# A minibinder against an SRPBCC family protein from Nocardioides

The surface that the binder covered on this Nocardioides SRPBCC family protein ran along a helical stretch of small nonpolar and charged residues and onto neighbouring loops and strands. The binder, 75 residues long, met it with two helices.

Target sequence: MGTFSVTLDLPHAPEVLFRYLAEPRNRPEWQSSLKAVVDVDPGQPHEGMRWRDVTKVGVKPQMRLTELVPYRVLSEIGTWHGVDGLLTLRFVKVGDGTRVTAEGKVRGSGAFALAAAAAGRLAPATIKADLLRASAALAAPPPEEA

Starting binder sequence: DDEKEIIIKLLRFFKSDARSAIDFYKENNEGDDDSSDKRELLEAIRELIKFAEGIDPELADELKELEEELEELMQ

Here is the predicted structure of the unmutated complex.
């Protein structure tokens, strides 16, 4: 069973973090494994919104927002062949910042079960590193686009 | 087969993810705050090595390189 939970404090208001993290078009800025996102449903982030992540190594999970409670909860599922990953981010205001809890699981069927278990053990470190990258991006001037 | 090729691609994704985490820790050396996260990452890499050895020995060797890098970082 590939379940995980990680918590960290970030120096940004919940509204700022939530808006940045909930927008699929921002994901390549903070998830270092991503090259791009494609096929993004129109509009602002909403429950049921879909897109496809494009990783640098060519894994292209179909993504969907499964829960969105403004500034408090953001959940997603990603599926690729026989593996799916579920992630919920919870945001709690602490002083001028936010305590973010990332909880989820990676599931695999048949031949993918062992890979899913390994992914679940990998997830806390990689999610924490990615969230710290997101925090750094929010603190820095906007990247030069051209 | 197709399943084997898909599993290998998934393992390469996990390798890429582990590489990114290691690079992040190299650039953000915060001492003890990261020590349990690094141990969890190290255990995950070791499990991936065991899994890869039965499927793609070259990929397992690449993962062993990551294991060594992380072990050095944790000294």
């Amino acid at each position: 069973m590939g379940t995980f939970s990680v918590t960290l404090d970030l120096p940004h208001a919940p509204e700022v973090l939530f808006r940045y993290l909930a927008e699929p078009r921002n994901r390549p800025e903070w998830q270092s494994s991503l090259k791009a996102v494609v096929d993004v449903d129109p509009g602002q982030p909403h429950e049921g919104m879909r897109w496809r992540d494009v990783t640098k190594v060519g894994v292209k999970p179909q993504m969907r927002l499964t829960e969105l409670v403004p500034y408090r909860v953001l959940s997603e599922i990603g599926t690729w062949h026989g593996v799916d990953g579920l992630l919920t981010l919870r945001f709690v205001k602490v002083g001028d910042g936010t305590r973010v809890t990332a909880e989820g699981k990676v599931r695999g069927s048949g031949a993918f079960a062992l890979a899913a278990a390994a992914a679940g053990r990998l997830a806390p470190a990689t999610i924490k590193a990615d969230l710290l990258r997101a925090s750094a991006a929010l603190a820095a001037p906007p990247p030069e686009e051209a | 087969d197709d399943e084997k090729e898909i599993i290998i691609k998934l393992l390469r994704f996990f390798k890429s993810d582990a590489r990114s985490a290691i690079d992040f820790y190299k650039e953000n050396n915060e001492g003890d705050d990261d020590s349990s996260d690094k141990r969890e990452l190290l255990e995950a890499i070791r499990e991936l090595i065991k899994f890869a050895e039965g499927i793609d020995p070259e990929l397992a060797d690449e993962l062993k390189e990551l294991e060594e890098e992380l072990e050095e970082l944790m000294q």

All structures, and all judgements of whether binding rose, fell or held, came from computation rather than measurement. Each variant was built on the running best and compared with it. Substitutions always refer to the binder.

## Ile6Leu and Ser16Leu

In helix 1, Ile6 lay against target Trp80, His81 and Phe112, while Ser16 only grazed target Val57. Together, Ile6Leu and Ser16Leu rendered the binder more potent in the prediction, and both were carried forward. Leu6 kept the same partners, and Leu16 reached target Ser33 and Lys56. The added coverage may have helped, though neither substitution was tested alone.

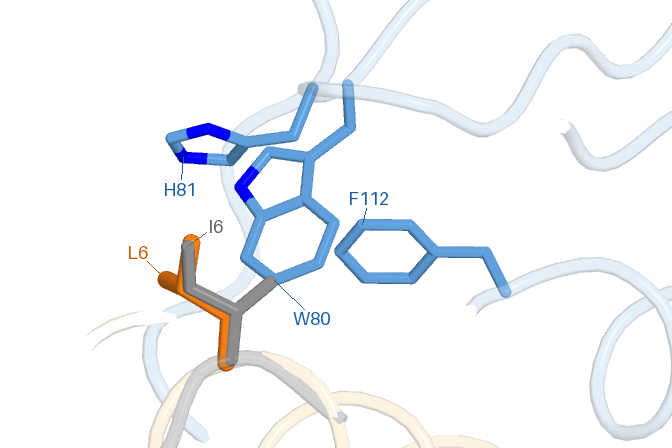
Ile6Leu beside target Trp80, His81 and Phe112, with the old side chain gray, the new one orange and target residues blue. Dashes in these pictures mark polar contacts in a single prediction; the discussion ignores those that don't recur across predictions.

## Asp37Trp

Asp37, in helix 2, formed a salt bridge with target Lys128. With Asp37Trp, predicted binding held steady, and the running best stood. The tryptophan rested on target Ala125, perhaps making up for the lost charge pair.

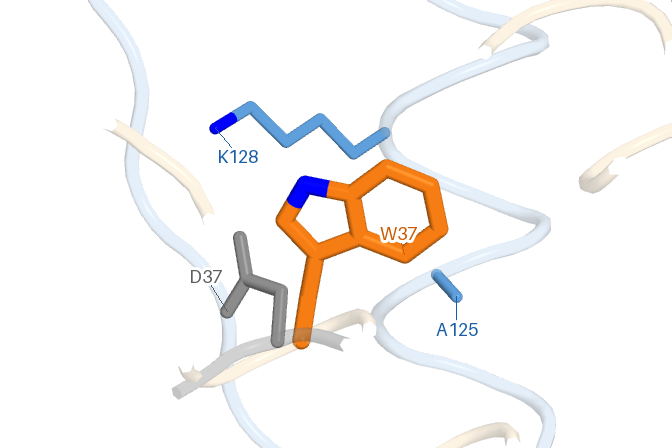
Asp37Trp with target Ala125 and Lys128.

## Glu43Ser

Glu43, in helix 2, paired with the charge of target Arg121. On this prediction, Glu43Ser would make binding no different, so glutamate stayed. Serine hydrogen-bonded to the same arginine, suggesting that the salt bridge was dispensable.

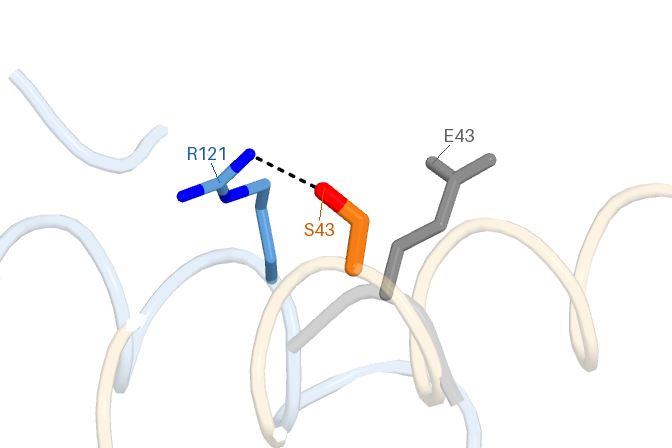
Glu43Ser with target Arg121.

## Ala44His

Ala44, in helix 2, sat against target Arg121 and Leu122. In the presence of Ala44His, modelled binding appeared diminished, and the variant was dropped. Histidine kept both neighbours, but binder Glu47 lost its packing against Arg121, so the ring probably crowded this spot.

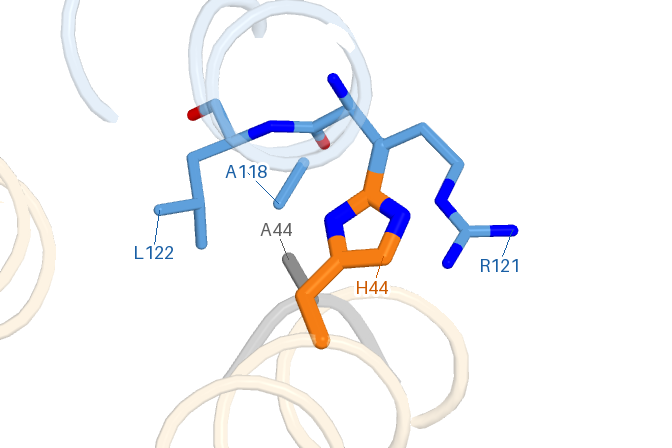
Ala44His with target Ala118, Arg121 and Leu122.

## Lys9Leu and Ala44Tyr

Lys9, in helix 1, stretched across target Gly58, Val59 and Trp80, and Ala44 adjoined target Arg121 and Leu122. Lys9Leu with Ala44Tyr amounted to a predicted setback, and neither was kept. Leu9 touched only Val59. Tyr44 left Arg121 for target Ala118 and Ala119, while binder Leu48 lost Ala118. Either shorter reach at 9 or bulk at 44 could have been responsible.

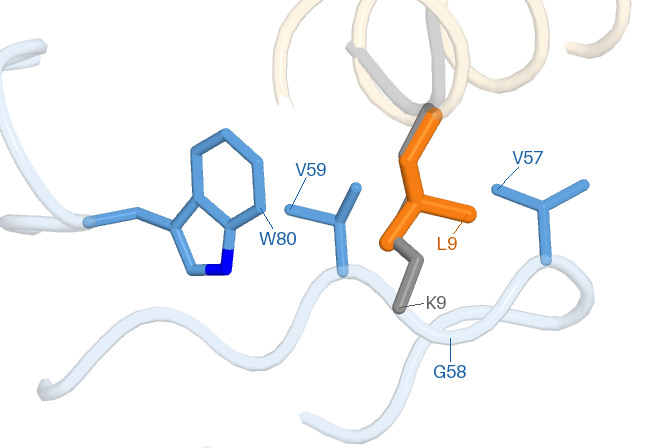
Lys9Leu with target Gly58, Val59 and Trp80.

## Ala18Lys

Ala18, in helix 1, made only faint contact with target Leu122 and Thr126. Relative to the running best, computed binding deteriorated sharply with Ala18Lys, which was discarded. The complex could not be modelled with confidence, so no contacts explained the loss. A long, charged side chain may simply not have fitted.

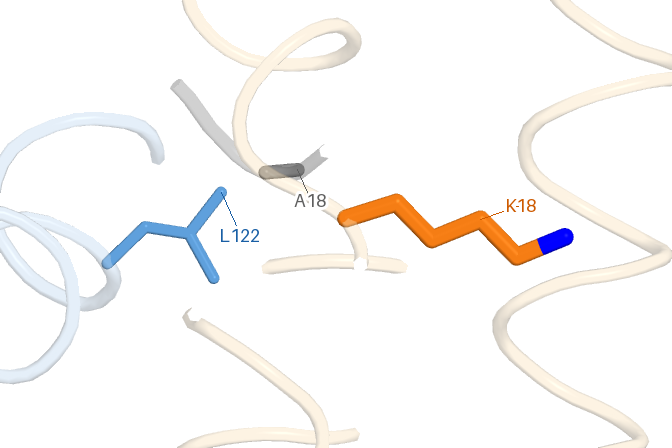
Ala18Lys with target Leu122.

## Leu10Lys and Ala21Leu

In helix 1, Leu10 leaned on target Trp80, and Ala21 on target Ala125 and Thr126. Leu10Lys and Ala21Leu rendered the binder far less potent in the model and were abandoned. Lys10 still touched Trp80 and Leu21 added target Leu122, but binder Phe14 lost target Ala115 and Ala119. Placing a charge in nonpolar surroundings was a plausible cause, although Leu21 may have contributed.

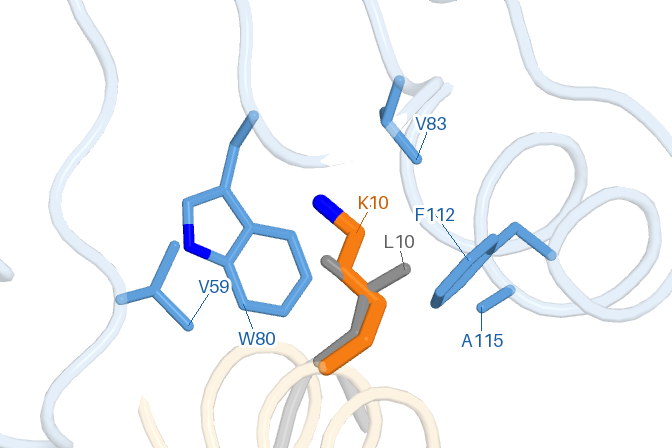
Leu10Lys with target Val59, Trp80, Val83 and Phe112.

## Ala21Ile and Phe51Val

Ala21 touched target Ala125 and Thr126, while Phe51, in helix 2, covered target Leu114 and Ala115. With Ala21Ile and Phe51Val, computed binding held steady, and neither was adopted. Ile21 retained its partners, and Val51 kept only Leu114. Both positions seemed to allow some change in size, unless opposing effects cancelled.

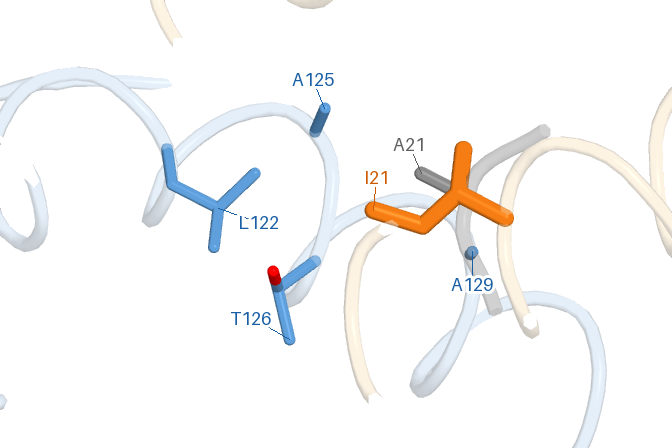
Ala21Ile with target Ala125 and Thr126.

## Ala44Arg and Phe51Val

Ala44 faced target Arg121 and Leu122, and Phe51 met target Leu114 and Ala115. On this prediction, Ala44Arg with Phe51Val would make binding much weaker, so both were rejected. Arg44 brought a positive charge close to Arg121, and Val51 scarcely reached Leu114. Since Val51 had been tolerated in the previous variant, the arginine's bulk and charge were the likelier culprits.

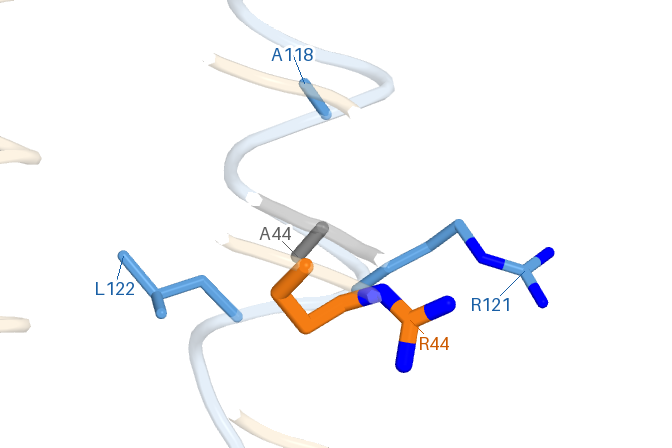
Ala44Arg with target Ala118, Arg121 and Leu122.

## Ala44Phe

The methyl group of Ala44 contacted target Arg121 and Leu122. In the presence of Ala44Phe, predicted binding appeared greatly diminished, and alanine remained. The ring met target Ala119 and Leu122, while binder Phe14, Ala21 and Glu47 all lost packing. Even uncharged bulk apparently disturbed the seating of both helices.

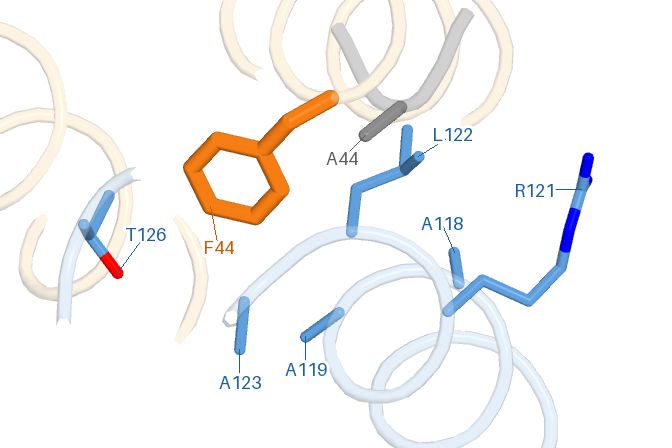
Ala44Phe with target Ala119, Arg121 and Leu122.

## Phe13Tyr

Phe13, in helix 1, nestled among target Ser33, Thr55, Val57 and Val59. Phe13Tyr came out as a neutral change in the prediction and was not retained. Tyrosine kept all but Val57, and its hydroxyl seemed to add nothing useful.

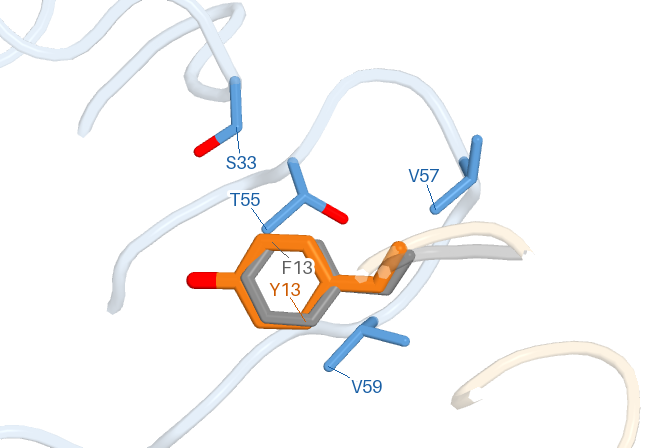
Phe13Tyr with target Ser33, Thr55, Val57 and Val59.

## Ser20Arg

Ser20, in helix 1, hydrogen-bonded to target Ser32 and Arg133. Relative to the running best, modelled binding persisted unchanged with Ser20Arg, so serine stayed. Arginine kept the Ser32 bond, touched target Ser33 and Thr126, and formed a salt bridge with target Asp130. These gains may have offset the lost bonds to Arg133.

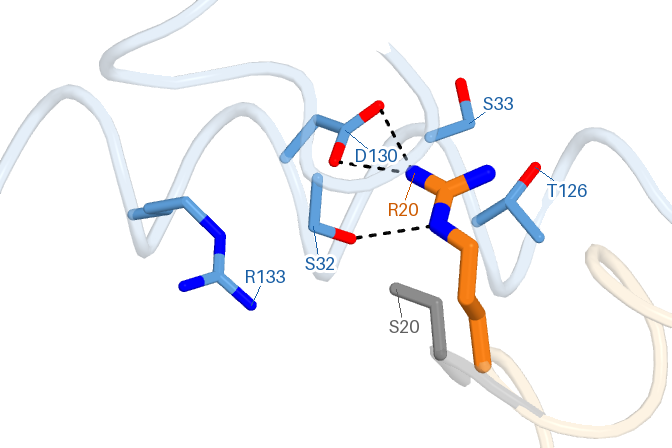
Ser20Arg with target Ser32, Asp130 and Arg133.

## Phe24Leu

Phe24, in helix 1, rested on target Ala129 and Leu132. Phe24Leu rendered the binder more potent by computation and entered the running best. Leucine had the same partners, so the contacts did not explain the gain. The smaller side chain may have settled more easily against the target helix.

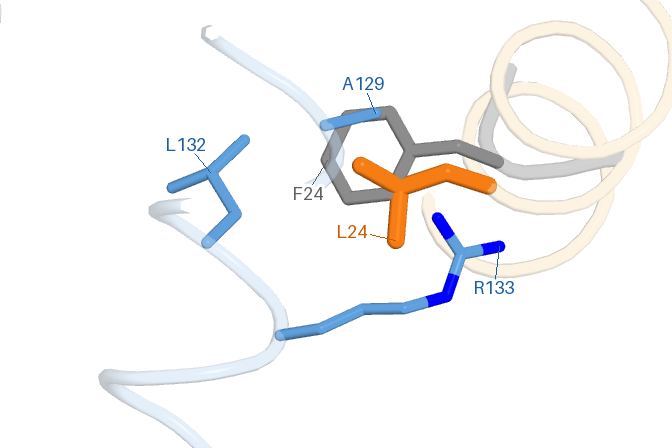
Phe24Leu with target Ala129, Leu132 and Arg133.

## Ile7Val and Asp37Leu

Ile7, in helix 1, touched target Ala111 and Phe112, and Asp37 paired with target Lys128. With Ile7Val and Asp37Leu, predicted binding improved, and both were carried forward. Val7 kept its partners. Leu37 packed against target Val6, Pro124 and Lys128, while binder Asp34 took over the salt bridge. Gaining nonpolar contact while preserving a charge pair may have helped, but Val7's share was unknown.

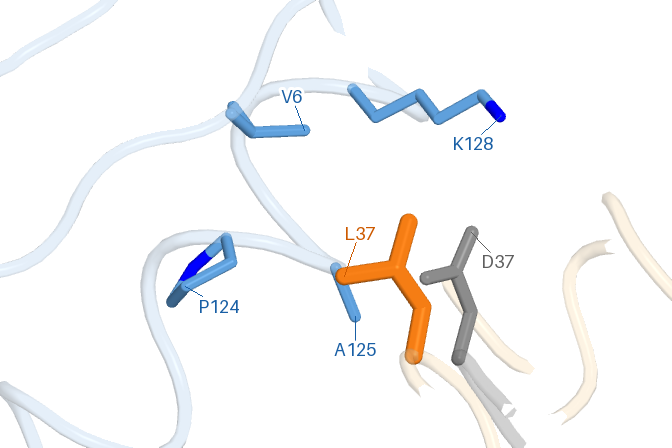
Asp37Leu with target Val6, Pro124 and Lys128.

## Leu16Glu

Leu16 now lay against target Ser33 and Val57. On this prediction, Leu16Glu would make binding no different, and leucine was retained. Glutamate hardly reached Val57, while binder Tyr25 gained a hydrogen bond to the backbone of target Ala125. Packing at 16 therefore seemed replaceable, which cautions against crediting Leu16 alone for the first variant's gain.

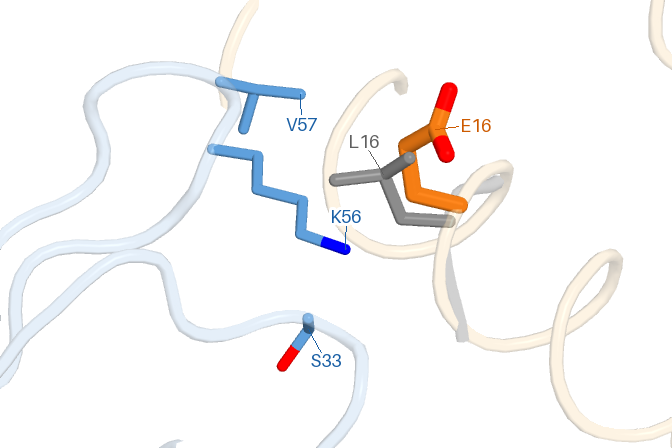
Leu16Glu with target Ser33, Lys56 and Val57.

## Leu41Phe

Leu41, in helix 2, contacted target Leu122 and Ala125. In the presence of Leu41Phe, computed binding appeared enhanced, making this the running best. The ring kept both partners and probably filled the space over them more fully. Elsewhere, binder Asp17 gained a hydrogen bond to target Ser33, and binder Leu24 reached target Arg133.

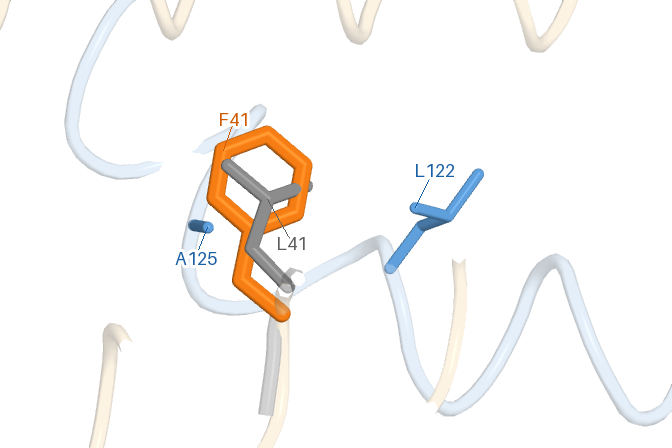
Leu41Phe with target Leu122 and Ala125.

## Leu10Phe and Phe13Leu

Leu10 touched target Trp80, and Phe13 met target Ser33, Thr55, Val57 and Val59. The predicted effect of Leu10Phe with Phe13Leu was neutral, and neither was kept. Phe10 added target Val83, Phe112, Ala115 and Ala116, whereas Leu13 lost Ser33. The effects may have cancelled, or either hydrophobic side chain may have sufficed at both sites.

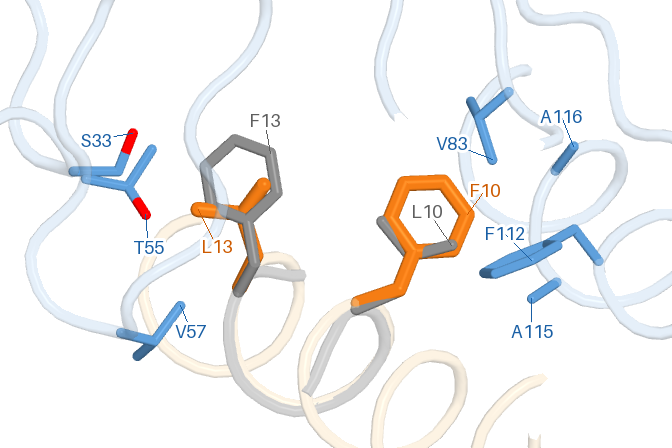
Leu10Phe and Phe13Leu with target Ser33, Thr55, Val83 and Phe112.

## Ala21Val and Ala44Leu

Ala21 contacted target Thr126, and Ala44 bordered target Arg121 and Leu122. Relative to the running best, predicted binding deteriorated severely with Ala21Val and Ala44Leu, and both were dropped. Val21 shifted to target Ala125, and Leu44 exchanged Leu122 for target Ala118. Binder Lys9 and Phe13 both lost target Val59. Given the earlier tolerance of Ile21, crowding at 44 was the likelier cause.

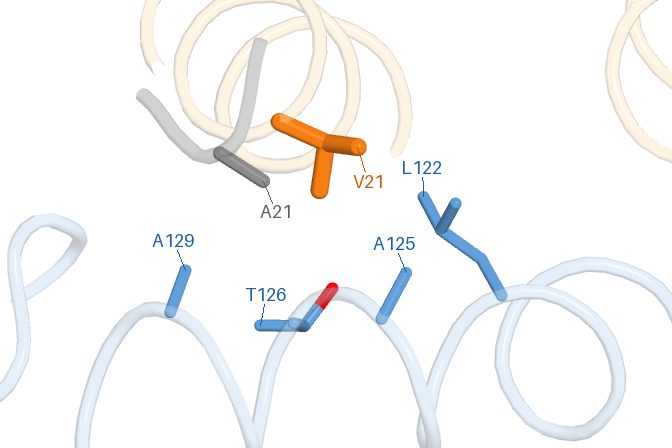
Ala21Val with target Ala125 and Thr126.

## Ser20Leu and Ala44Leu

Ser20 hydrogen-bonded to target Ser32 and Arg133, and Ala44 abutted target Arg121 and Leu122. Ser20Leu and Ala44Leu rendered the binder far less potent in the prediction, and the running best stood. Leu20 traded those bonds for packing on target Ser32, Thr126 and Ala129. Leu44 again moved onto target Ala118, with the same distant losses in helix 1. That repetition pointed to Leu44, without clearing Leu20.

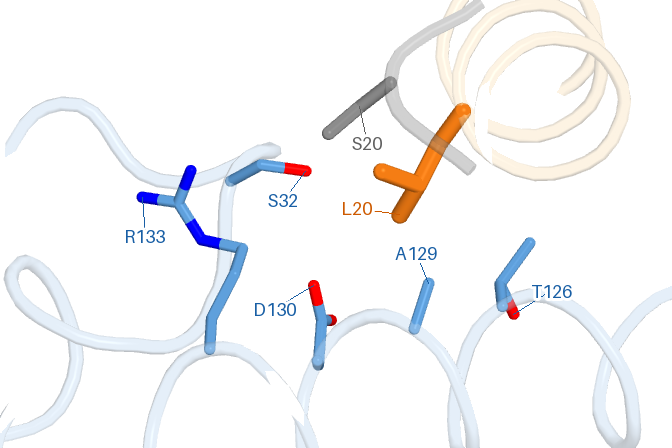
Ser20Leu with target Ser32, Thr126, Ala129 and Arg133.

## What this target wants from a binder

The overall best design carried Ile6Leu, Ile7Val, Ser16Leu, Phe24Leu, Asp37Leu and Leu41Phe. It was predicted to bind far better than the start, with a confidently modelled interface.

Final binder sequence: DDEKELVIKLLRFFKLDARSAIDLYKENNEGDDDSSLKREFLEAIRELIKFAEGIDPELADELKELEEELEELMQ

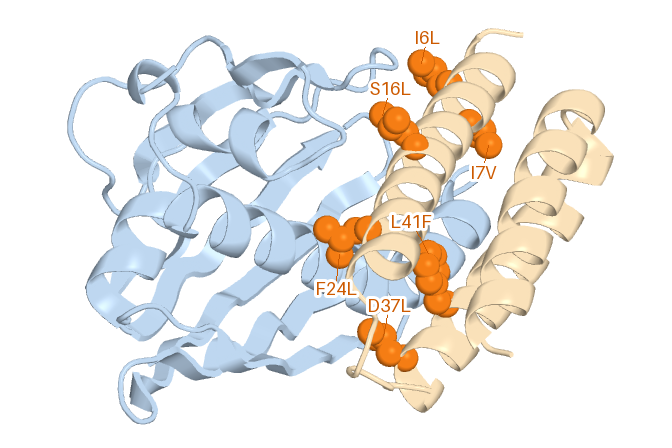
The final complex, with the target pale blue, the binder pale orange and side chains that differ from the start as orange spheres.

The predictions favored a largely nonpolar face. On helix 1, binder Leu6, Val7 and Leu10 covered the target patch around Trp80 and Phe112, with Lys9 and Phe13 on the loop containing target Val59. Binder Phe14, Leu37, Phe41, Leu48 and Phe51 lined the target's helical stretch. Size mattered locally, with leucine preferred to phenylalanine at 24 and the reverse at 41.

Polar groups completed the modelled interface. Binder Ser20 bonded to target Ser32 and Arg133, binder Asp32 and Asp34 paired with target Lys128, and binder Glu40, Glu43 and Glu47 surrounded target Arg121. Positions 13, 16, 20 and 43 tolerated some alternatives.

Above all, the predictions favored keeping alanine at binder position 44, since every variant with a larger residue there fared worse. They also argued against lysine at 18 and, less certainly, at 10.